Interviewer: The target is a beta-glucanase from the PVC group of bacteria, and the binder is a nanobody, numbered sequentially.

Target: MKNLFLLTLLCSCFACPASHGDEINTEKKLDFGDYTSETITGKAWESYNAKKYDDAITFAKTCIKMFEKEAIEMQKSLKEPVDSSDRDAVSSKWALNDVGTCYFVLGQALEAQDKGPEAMKAYKKLVKTVPFAQCWDPQGWFWKPVDAAKKQIKKLEFEALDSDDVKKSQ

Starting design: EVQLVESGGGVVQPGGSLRLSCVASRIGYKLQAVAWYRQTPGNQRDWLATITSAEITNYADSVKGRFTVSRDNAKNTVYLQMNSLRPEDTALYYCRDRGIPYWGQGTLVTVSS

Here is the predicted structure of the unmutated complex.
């Protein structure tokens, strides 16, 4: 699971060597490229892997906003996840896969910012709305963001119980 | 097996307008997210505009304010309205649907005085 996050950096996005020199901009304009779900999802991963978590959140939320209608329709067309050995069939569910991936990146970036409740909300929305999404690992297989999100929900719920013990007086 | 068909190109003077159409070749195929591109000889295709099934639109800076992408879901058609055309807009124009992994033949727009 954890190794998948580190390895996706190299295949989904090309490194952009021209990121230096933007330190004086007070109004940052992100580059969404051609506004396809594939491009925006790649930029979300690239930003997350570069520890630019605000950028990753913006890219992920944009992908979700733009493509969630298509993703839900694709999810509803399926009775089970597409057979992961049929790469063309999995890839045909492009909105389902990219929106599911972006919910996961959103959760990961929010966790990295110590925003557990918001991260849990993102993971829960993934599990509820797009559980059949599959994400391409550059090592040559698909993995299911729903499985990773369920693990993170359990982790975050456990951490919230420990924190709640201090705040029960409310 | 499903192709996109672009139409509506032609010759127009600078400052003129054209409306391009994008349809699927197969009845029953519903357009999903559609983007417009253009290409001049020897160059890569340039992205111009995107419209999603939720009618969310985005534009390249080079055409913002002059071009408008829209859709009519009852006719299963996506349009590119091109206003204030310039000689630099002369190109072969393509649409691409996210669910169809092929380029169509395009429609030629020529802006000349």
């Amino acid at each position: 699971m954890k190794n998948l996050f580190l390895l996706t950096l190299l295949c989904s996005c090309f490194a952009c060597p021209a990121s230096h020199g933007d330190e004086i901009n007070t109004e940052k304009k992100l580059d969404f490229g051609d506004y396809t779900s594939e491009t925006i999802t790649g930029k979300a991963w690239e930003s997350y892997n570069a520890k630019k978590y605000d950028d990753a959140i913006t890219f992920a939320k944009t992908c979700i906003k733009m493509f969630e209608k298509e993703a839900i329709e694709m999810q509803k067309s399926l009775k089970e996840p597409v057979d992961s050995s049929d790469r063309d069939a999995v890839s045909s569910k492009w909105a389902l896969n990219d929106v599911g991936t972006c919910y996961f990146v959103l959760g990961q970036a929010l966790e990295a910012q110590d925003k557990g409740p918001e991260a849990m909300k993102a993971y829960k929305k993934l599990v509820k709305t797009v559980p059949f999404a599959q994400c391409w690992d550059p090592q040559g297989w698909f993995w299911k963001p729903v499985d990773a999100a369920k693990k993170q929900i359990k982790k975050l719920e456990f951490e919230a119980l420990d924190s709640d013990d201090v705040k029960k007086s409310q | 097996e499903v192709q996109l068909v672009e139409s509506g190109g032609g010759v127009v003077q600078p400052g003129g307008s054209l409306r391009l159409s994008c349809v699927a070749s197969r009845i029953g195929y519903k357009l999903q997210a559609v983007a417009w591109y253009r290409q001049t000889p020897g160059n890569q295709r340039d992205w111009l505009a995107t419209i999603t099934s939720a009618e969310i639109t985005n534009y390249a800076d080079s055409v913002k304010g002059r071009f408008t992408v829209s859709r009519d879901n009852a006719k299963n058609t996506v349009y590119l309205q091109m206003n204030s055309l310039r000689p630099e807009d002369t190109a072969l124009y393509y649409c691409r649907d996210r669910g169809i992994p092929y380029w169509g033949q395009g429609t030629l727009v020529t802006v000349s005085s």

How does it sit?

Designer: Every structure and binding effect here is computed, not measured. The binder's Ala33 and Arg98 rest against target Trp94, and its framework Trp47 against the Asp34–Tyr35 loop. CDR2 meets Tyr35 and the helical stretch from Lys65 to Glu70.

Interviewer: CDR2's Asn58 touches target Tyr35. Would Asn58 to Tyr help or hurt?

Designer: Hurt, by prediction. The mutant has no reliable placement, so contacts can't explain why.

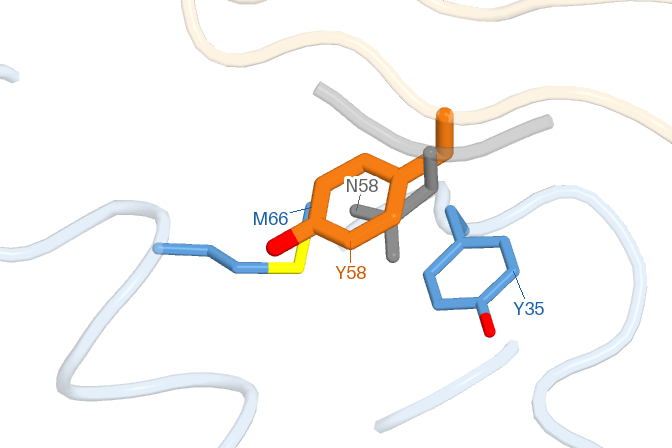
Asn58 to Tyr near target Tyr35 and Met66, with the old side chain gray, the new orange and target residues blue. The close-ups each come from a single predicted structure, whose polar contacts are dashed; the discussion ignores those that don't recur across predictions.

Interviewer: In CDR2, Ser53 hydrogen-bonds to target Glu70, while Thr57 has no lasting contact. Would Ser53 to Arg with Thr57 to Ile be a step backward?

Designer: Yes, predicted binding worsens. The placement is again uncertain, and neither mutation can be singled out.

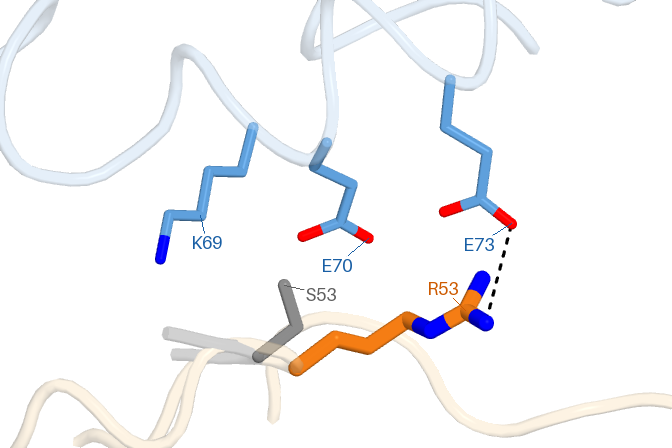
Ser53 to Arg near target Lys69, Glu70 and Glu73.

Interviewer: CDR1's Ala33 touches target Trp94, and Asn58 touches Tyr35. Does Ala33 to His with Asn58 to Tyr bind more tightly or more loosely?

Designer: More tightly, in the prediction, and it becomes the parent. His33 meets target Phe67 and Trp94, while Tyr58 spans Tyr35 and Met66. The binder shifts: its Tyr37 gains a hydrogen bond to target Asp34 and Arg98 reaches Glu38, though Thr52 loses its contacts and Ser53 a backbone hydrogen bond. Since Tyr58 alone fared worse, the histidine probably makes the difference by fitting against those aromatic rings.

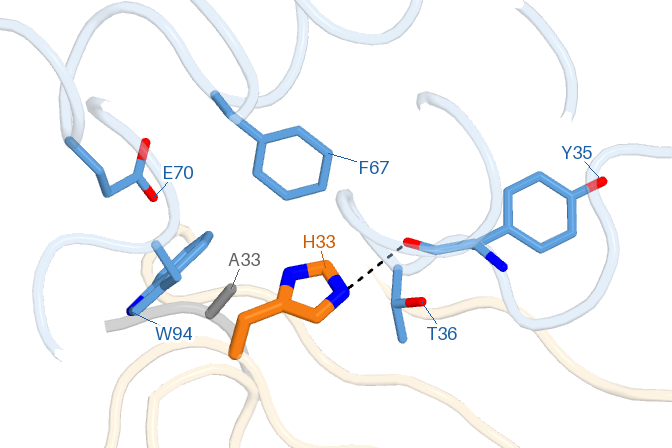
Ala33 to His near target Tyr35, Phe67 and Trp94.

Interviewer: CDR3's Arg98 now forms salt bridges with target Glu38 and Asp98, hydrogen-bonds to Ser37 and touches Trp94. Rate Arg98 to Gly: helps, hurts or neutral?

Designer: It helps predicted binding greatly, giving a new parent. Glycine only grazes Trp94, so new contacts don't explain it. Perhaps the long arginine crowded the site, costing more than its salt bridges repaid.

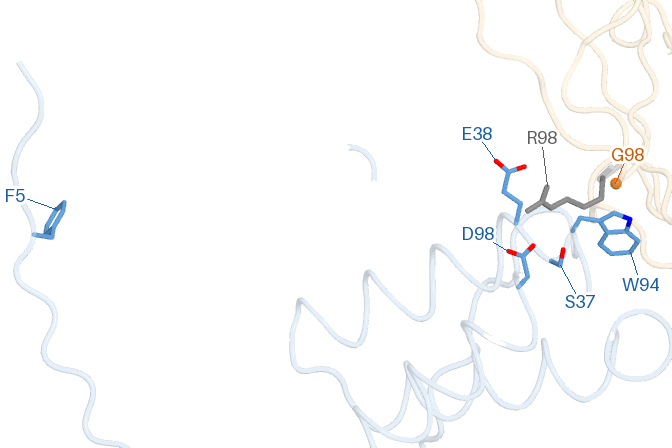
Arg98 to Gly near target Ser37, Glu38, Trp94 and Asp98.

Interviewer: True or false: replacing that light touch on Trp94 through Gly98 to Trp would favor binding.

Designer: False; it is predicted to disfavor binding strongly. No dependable pose emerges, consistent with little room here.

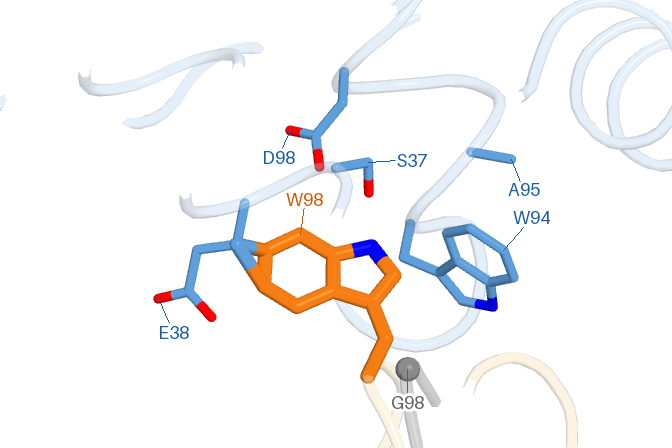
Gly98 to Trp near target Glu38, Trp94 and Asp98.

Interviewer: His33 hydrogen-bonds to target Tyr35's backbone and touches Thr36, Phe67 and Trp94. CDR3's Gly99 brushes Trp94. Would His33 to Ala with Gly99 to Ala help or hurt?

Designer: Hurt, and badly, by prediction. Ala33 keeps Phe67 and makes a backbone hydrogen bond to Glu70, but loses the rest. Ala99 rests on Trp94, and binder Trp47 gains a hydrogen bond to target Asp34's backbone. Losing the ring, crowding position 99, or both could be responsible.

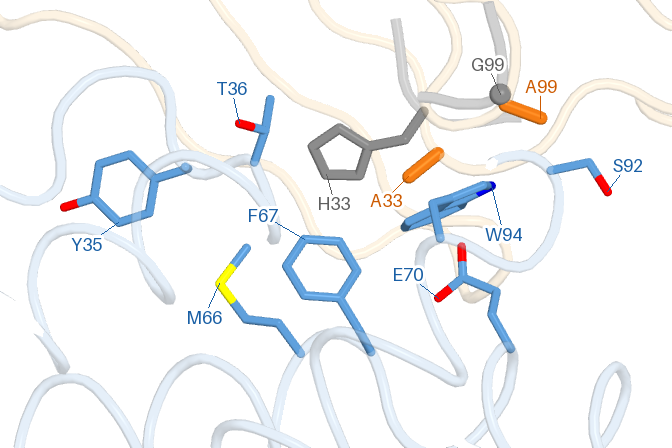
His33 to Ala and Gly99 to Ala near target Tyr35, Phe67, Glu70 and Trp94.

Interviewer: In this parent, CDR2's Thr52 has no regular contact, and Ser53 hydrogen-bonds to target Glu70. Would Thr52 to Arg with Ser53 to Arg be a step backward?

Designer: No, a predicted step forward, and both are kept. Arg52 lies against target Met66 and hydrogen-bonds to its backbone, while Arg53 forms a salt bridge with Glu73. Binder Thr50 loses touch with target Tyr35. Long, positive side chains plausibly suit this acidic helix, but the credit can't be divided, and Arg53 appeared earlier in a losing pair, so context seems to matter.

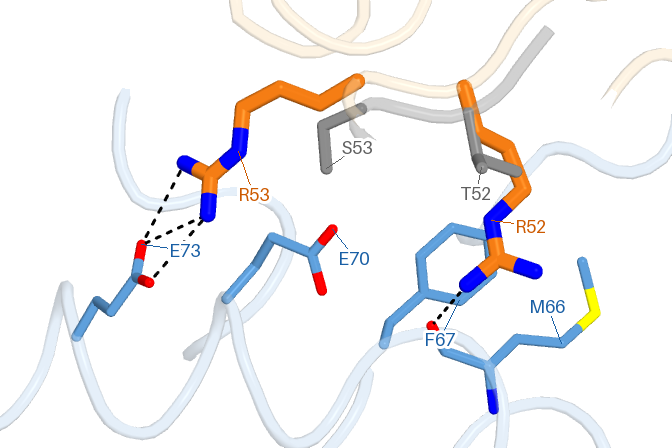
Thr52 to Arg and Ser53 to Arg near target Met66, Glu70 and Glu73.

Interviewer: CDR3's Ile100 has no stable contact. Does Ile100 to Phe bind more tightly or more loosely than the parent?

Designer: More loosely, as modelled. The ring reaches target Ser91 and Ser92, but the binder shifts. Those small polar residues may offer too little to repay the movement.

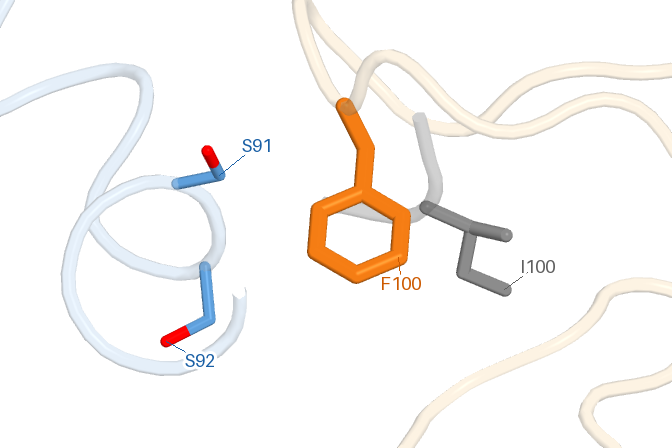
Ile100 to Phe near target Ser91 and Ser92.

Interviewer: Gly99 skims target Ser91, Ser92 and Trp94. How would you rate Gly99 to Arg?

Designer: It hurts predicted binding severely. Arginine presses on Trp94 without gaining a salt bridge. The loop probably needs glycine's small size or backbone flexibility.

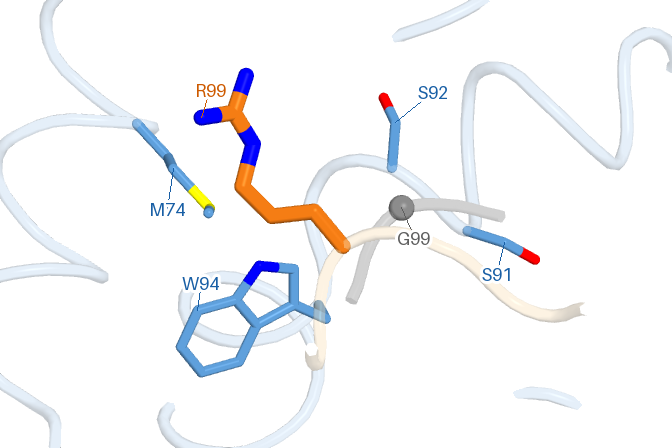
Gly99 to Arg near target Met74, Ser91, Ser92 and Trp94.

Interviewer: Thr57 still lacks a contact, and Gly99 skims those same residues. True or false: Thr57 to Ile with Gly99 to Arg would favor binding.

Designer: False; computed binding is far worse. Ile57 finds no partner, Arg99 meets Trp94, and the binder moves. The arginine is the likely cause, given its effect alone.

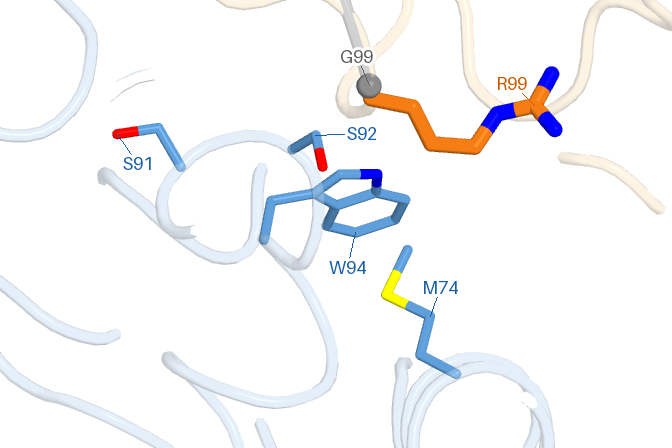
Gly99 to Arg, in the double mutant, near target Met74, Ser91, Ser92 and Trp94.

Interviewer: CDR1's Val34 makes no sustained contact. Would Val34 to Leu help or hurt?

Designer: Neither, really, by prediction, so valine stays. Leucine doesn't engage the target either.

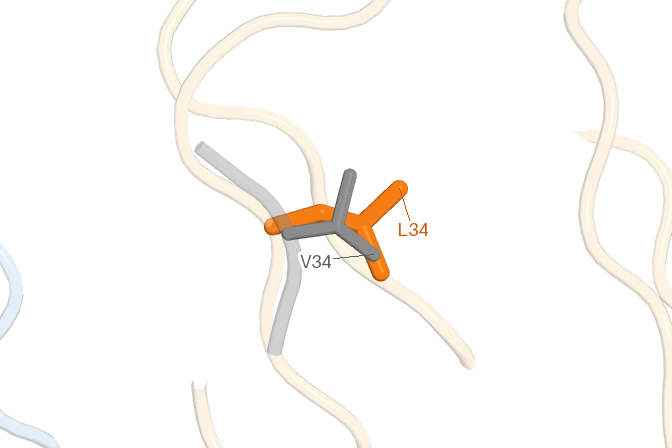
Val34 to Leu, with no target residue close enough to draw.

Interviewer: Gly28, also in CDR1, is off the interface. Would Gly28 to Ile be a step backward?

Designer: More like standing still, in predicted binding, and the parent remains. The added bulk apparently has nothing on the target to reach.

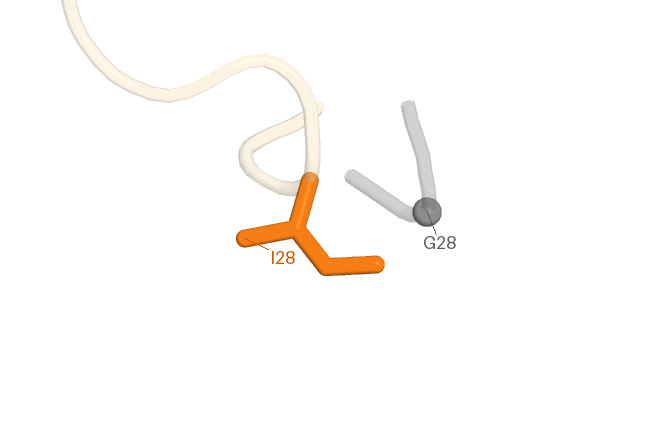
Gly28 to Ile, with no target residue nearby.

Interviewer: CDR2's Ala54 has no persistent contact, and Gly99 lightly meets target Ser91, Ser92 and Trp94. Is binding tighter or looser after Ala54 to Gly with Gly99 to Arg?

Designer: Much looser, the prediction says. Gly54 gains no contact and Arg99 again leans on Trp94. Any flexibility added in CDR2 evidently fails to offset the arginine.

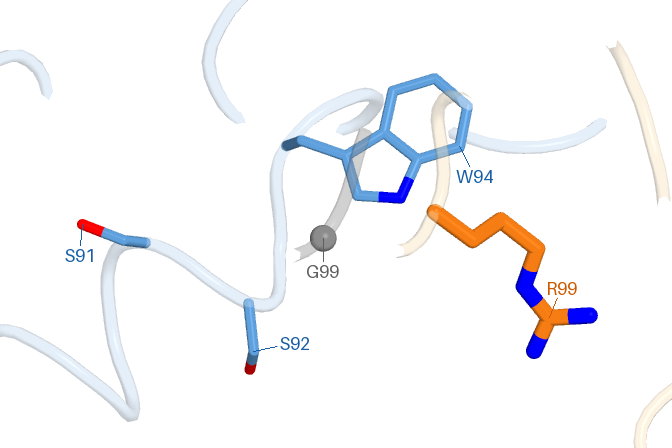
Gly99 to Arg, in the double mutant, near target Ser91, Ser92 and Trp94.

Interviewer: CDR1's Lys30 has no consistent partner on the target. Rate Lys30 to Gln.

Designer: Neutral in the prediction, so lysine stays. Glutamine has no partner either, suggesting this charge matters little.

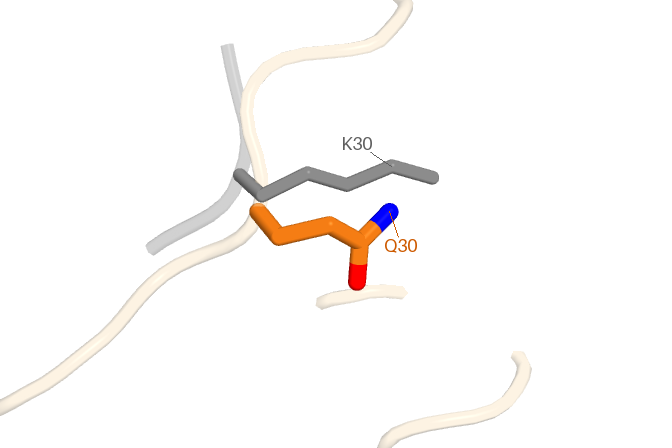
Lys30 to Gln, with no target residue nearby.

Interviewer: Gly98 just brushes target Ser91 and Trp94. True or false: Gly98 to Ser would favor binding.

Designer: True, as predicted, and serine is kept. It sits against Trp94 and hydrogen-bonds to it. It seems small enough to fit where arginine and tryptophan fared poorly, while offering a polar group that glycine lacks.

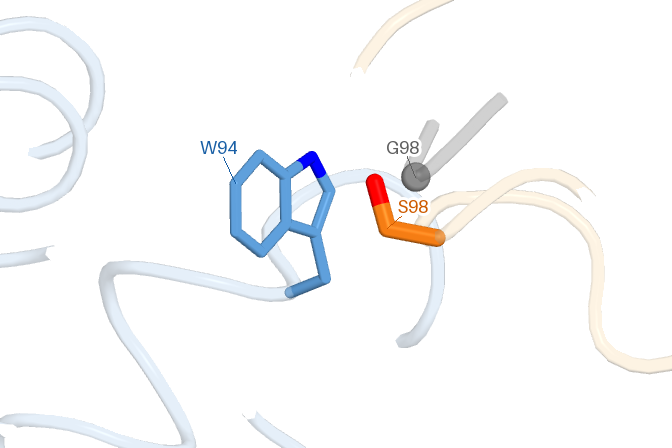
Gly98 to Ser beside target Trp94.

Interviewer: Which design is best overall?

Designer: That mutant, with His33, Arg52, Arg53, Tyr58 and Ser98. Its interface is confidently modelled, and its predicted binding is far better than the starting design's.

Final design: EVQLVESGGGVVQPGGSLRLSCVASRIGYKLQHVAWYRQTPGNQRDWLATIRRAEITYYADSVKGRFTVSRDNAKNTVYLQMNSLRPEDTALYYCRDSGIPYWGQGTLVTVSS

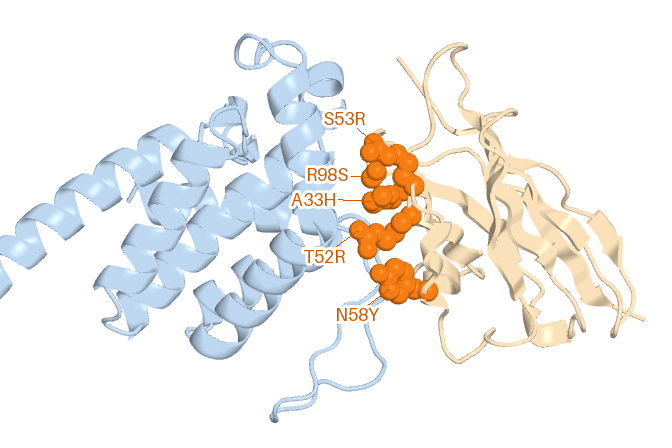
The final complex, with the target pale blue, the binder pale orange and side chains that differ from the start as orange spheres.

Interviewer: So what does this target want from a binder?

Designer: The predictions favor surrounding target Trp94 with a histidine ring at binder position 33, which also meets Phe67, a small hydrogen-bonding serine at 98, and glycine at 99. In that setting they favor paired arginines at 52 and 53, toward target Met66 and Glu73, and accommodate Tyr58 across Tyr35 and Met66.

The binder's Tyr37, Trp47 and Thr50 hold the loop around target Asp34, its Arg96 pairs with Glu38, and its Tyr102 hydrogen-bonds to Asp88, though none of those was varied. The changes at 28, 30 and 34 offer little. Above all, the predictions argue against bulk at binder positions 98 to 100, even when it brings extra contacts.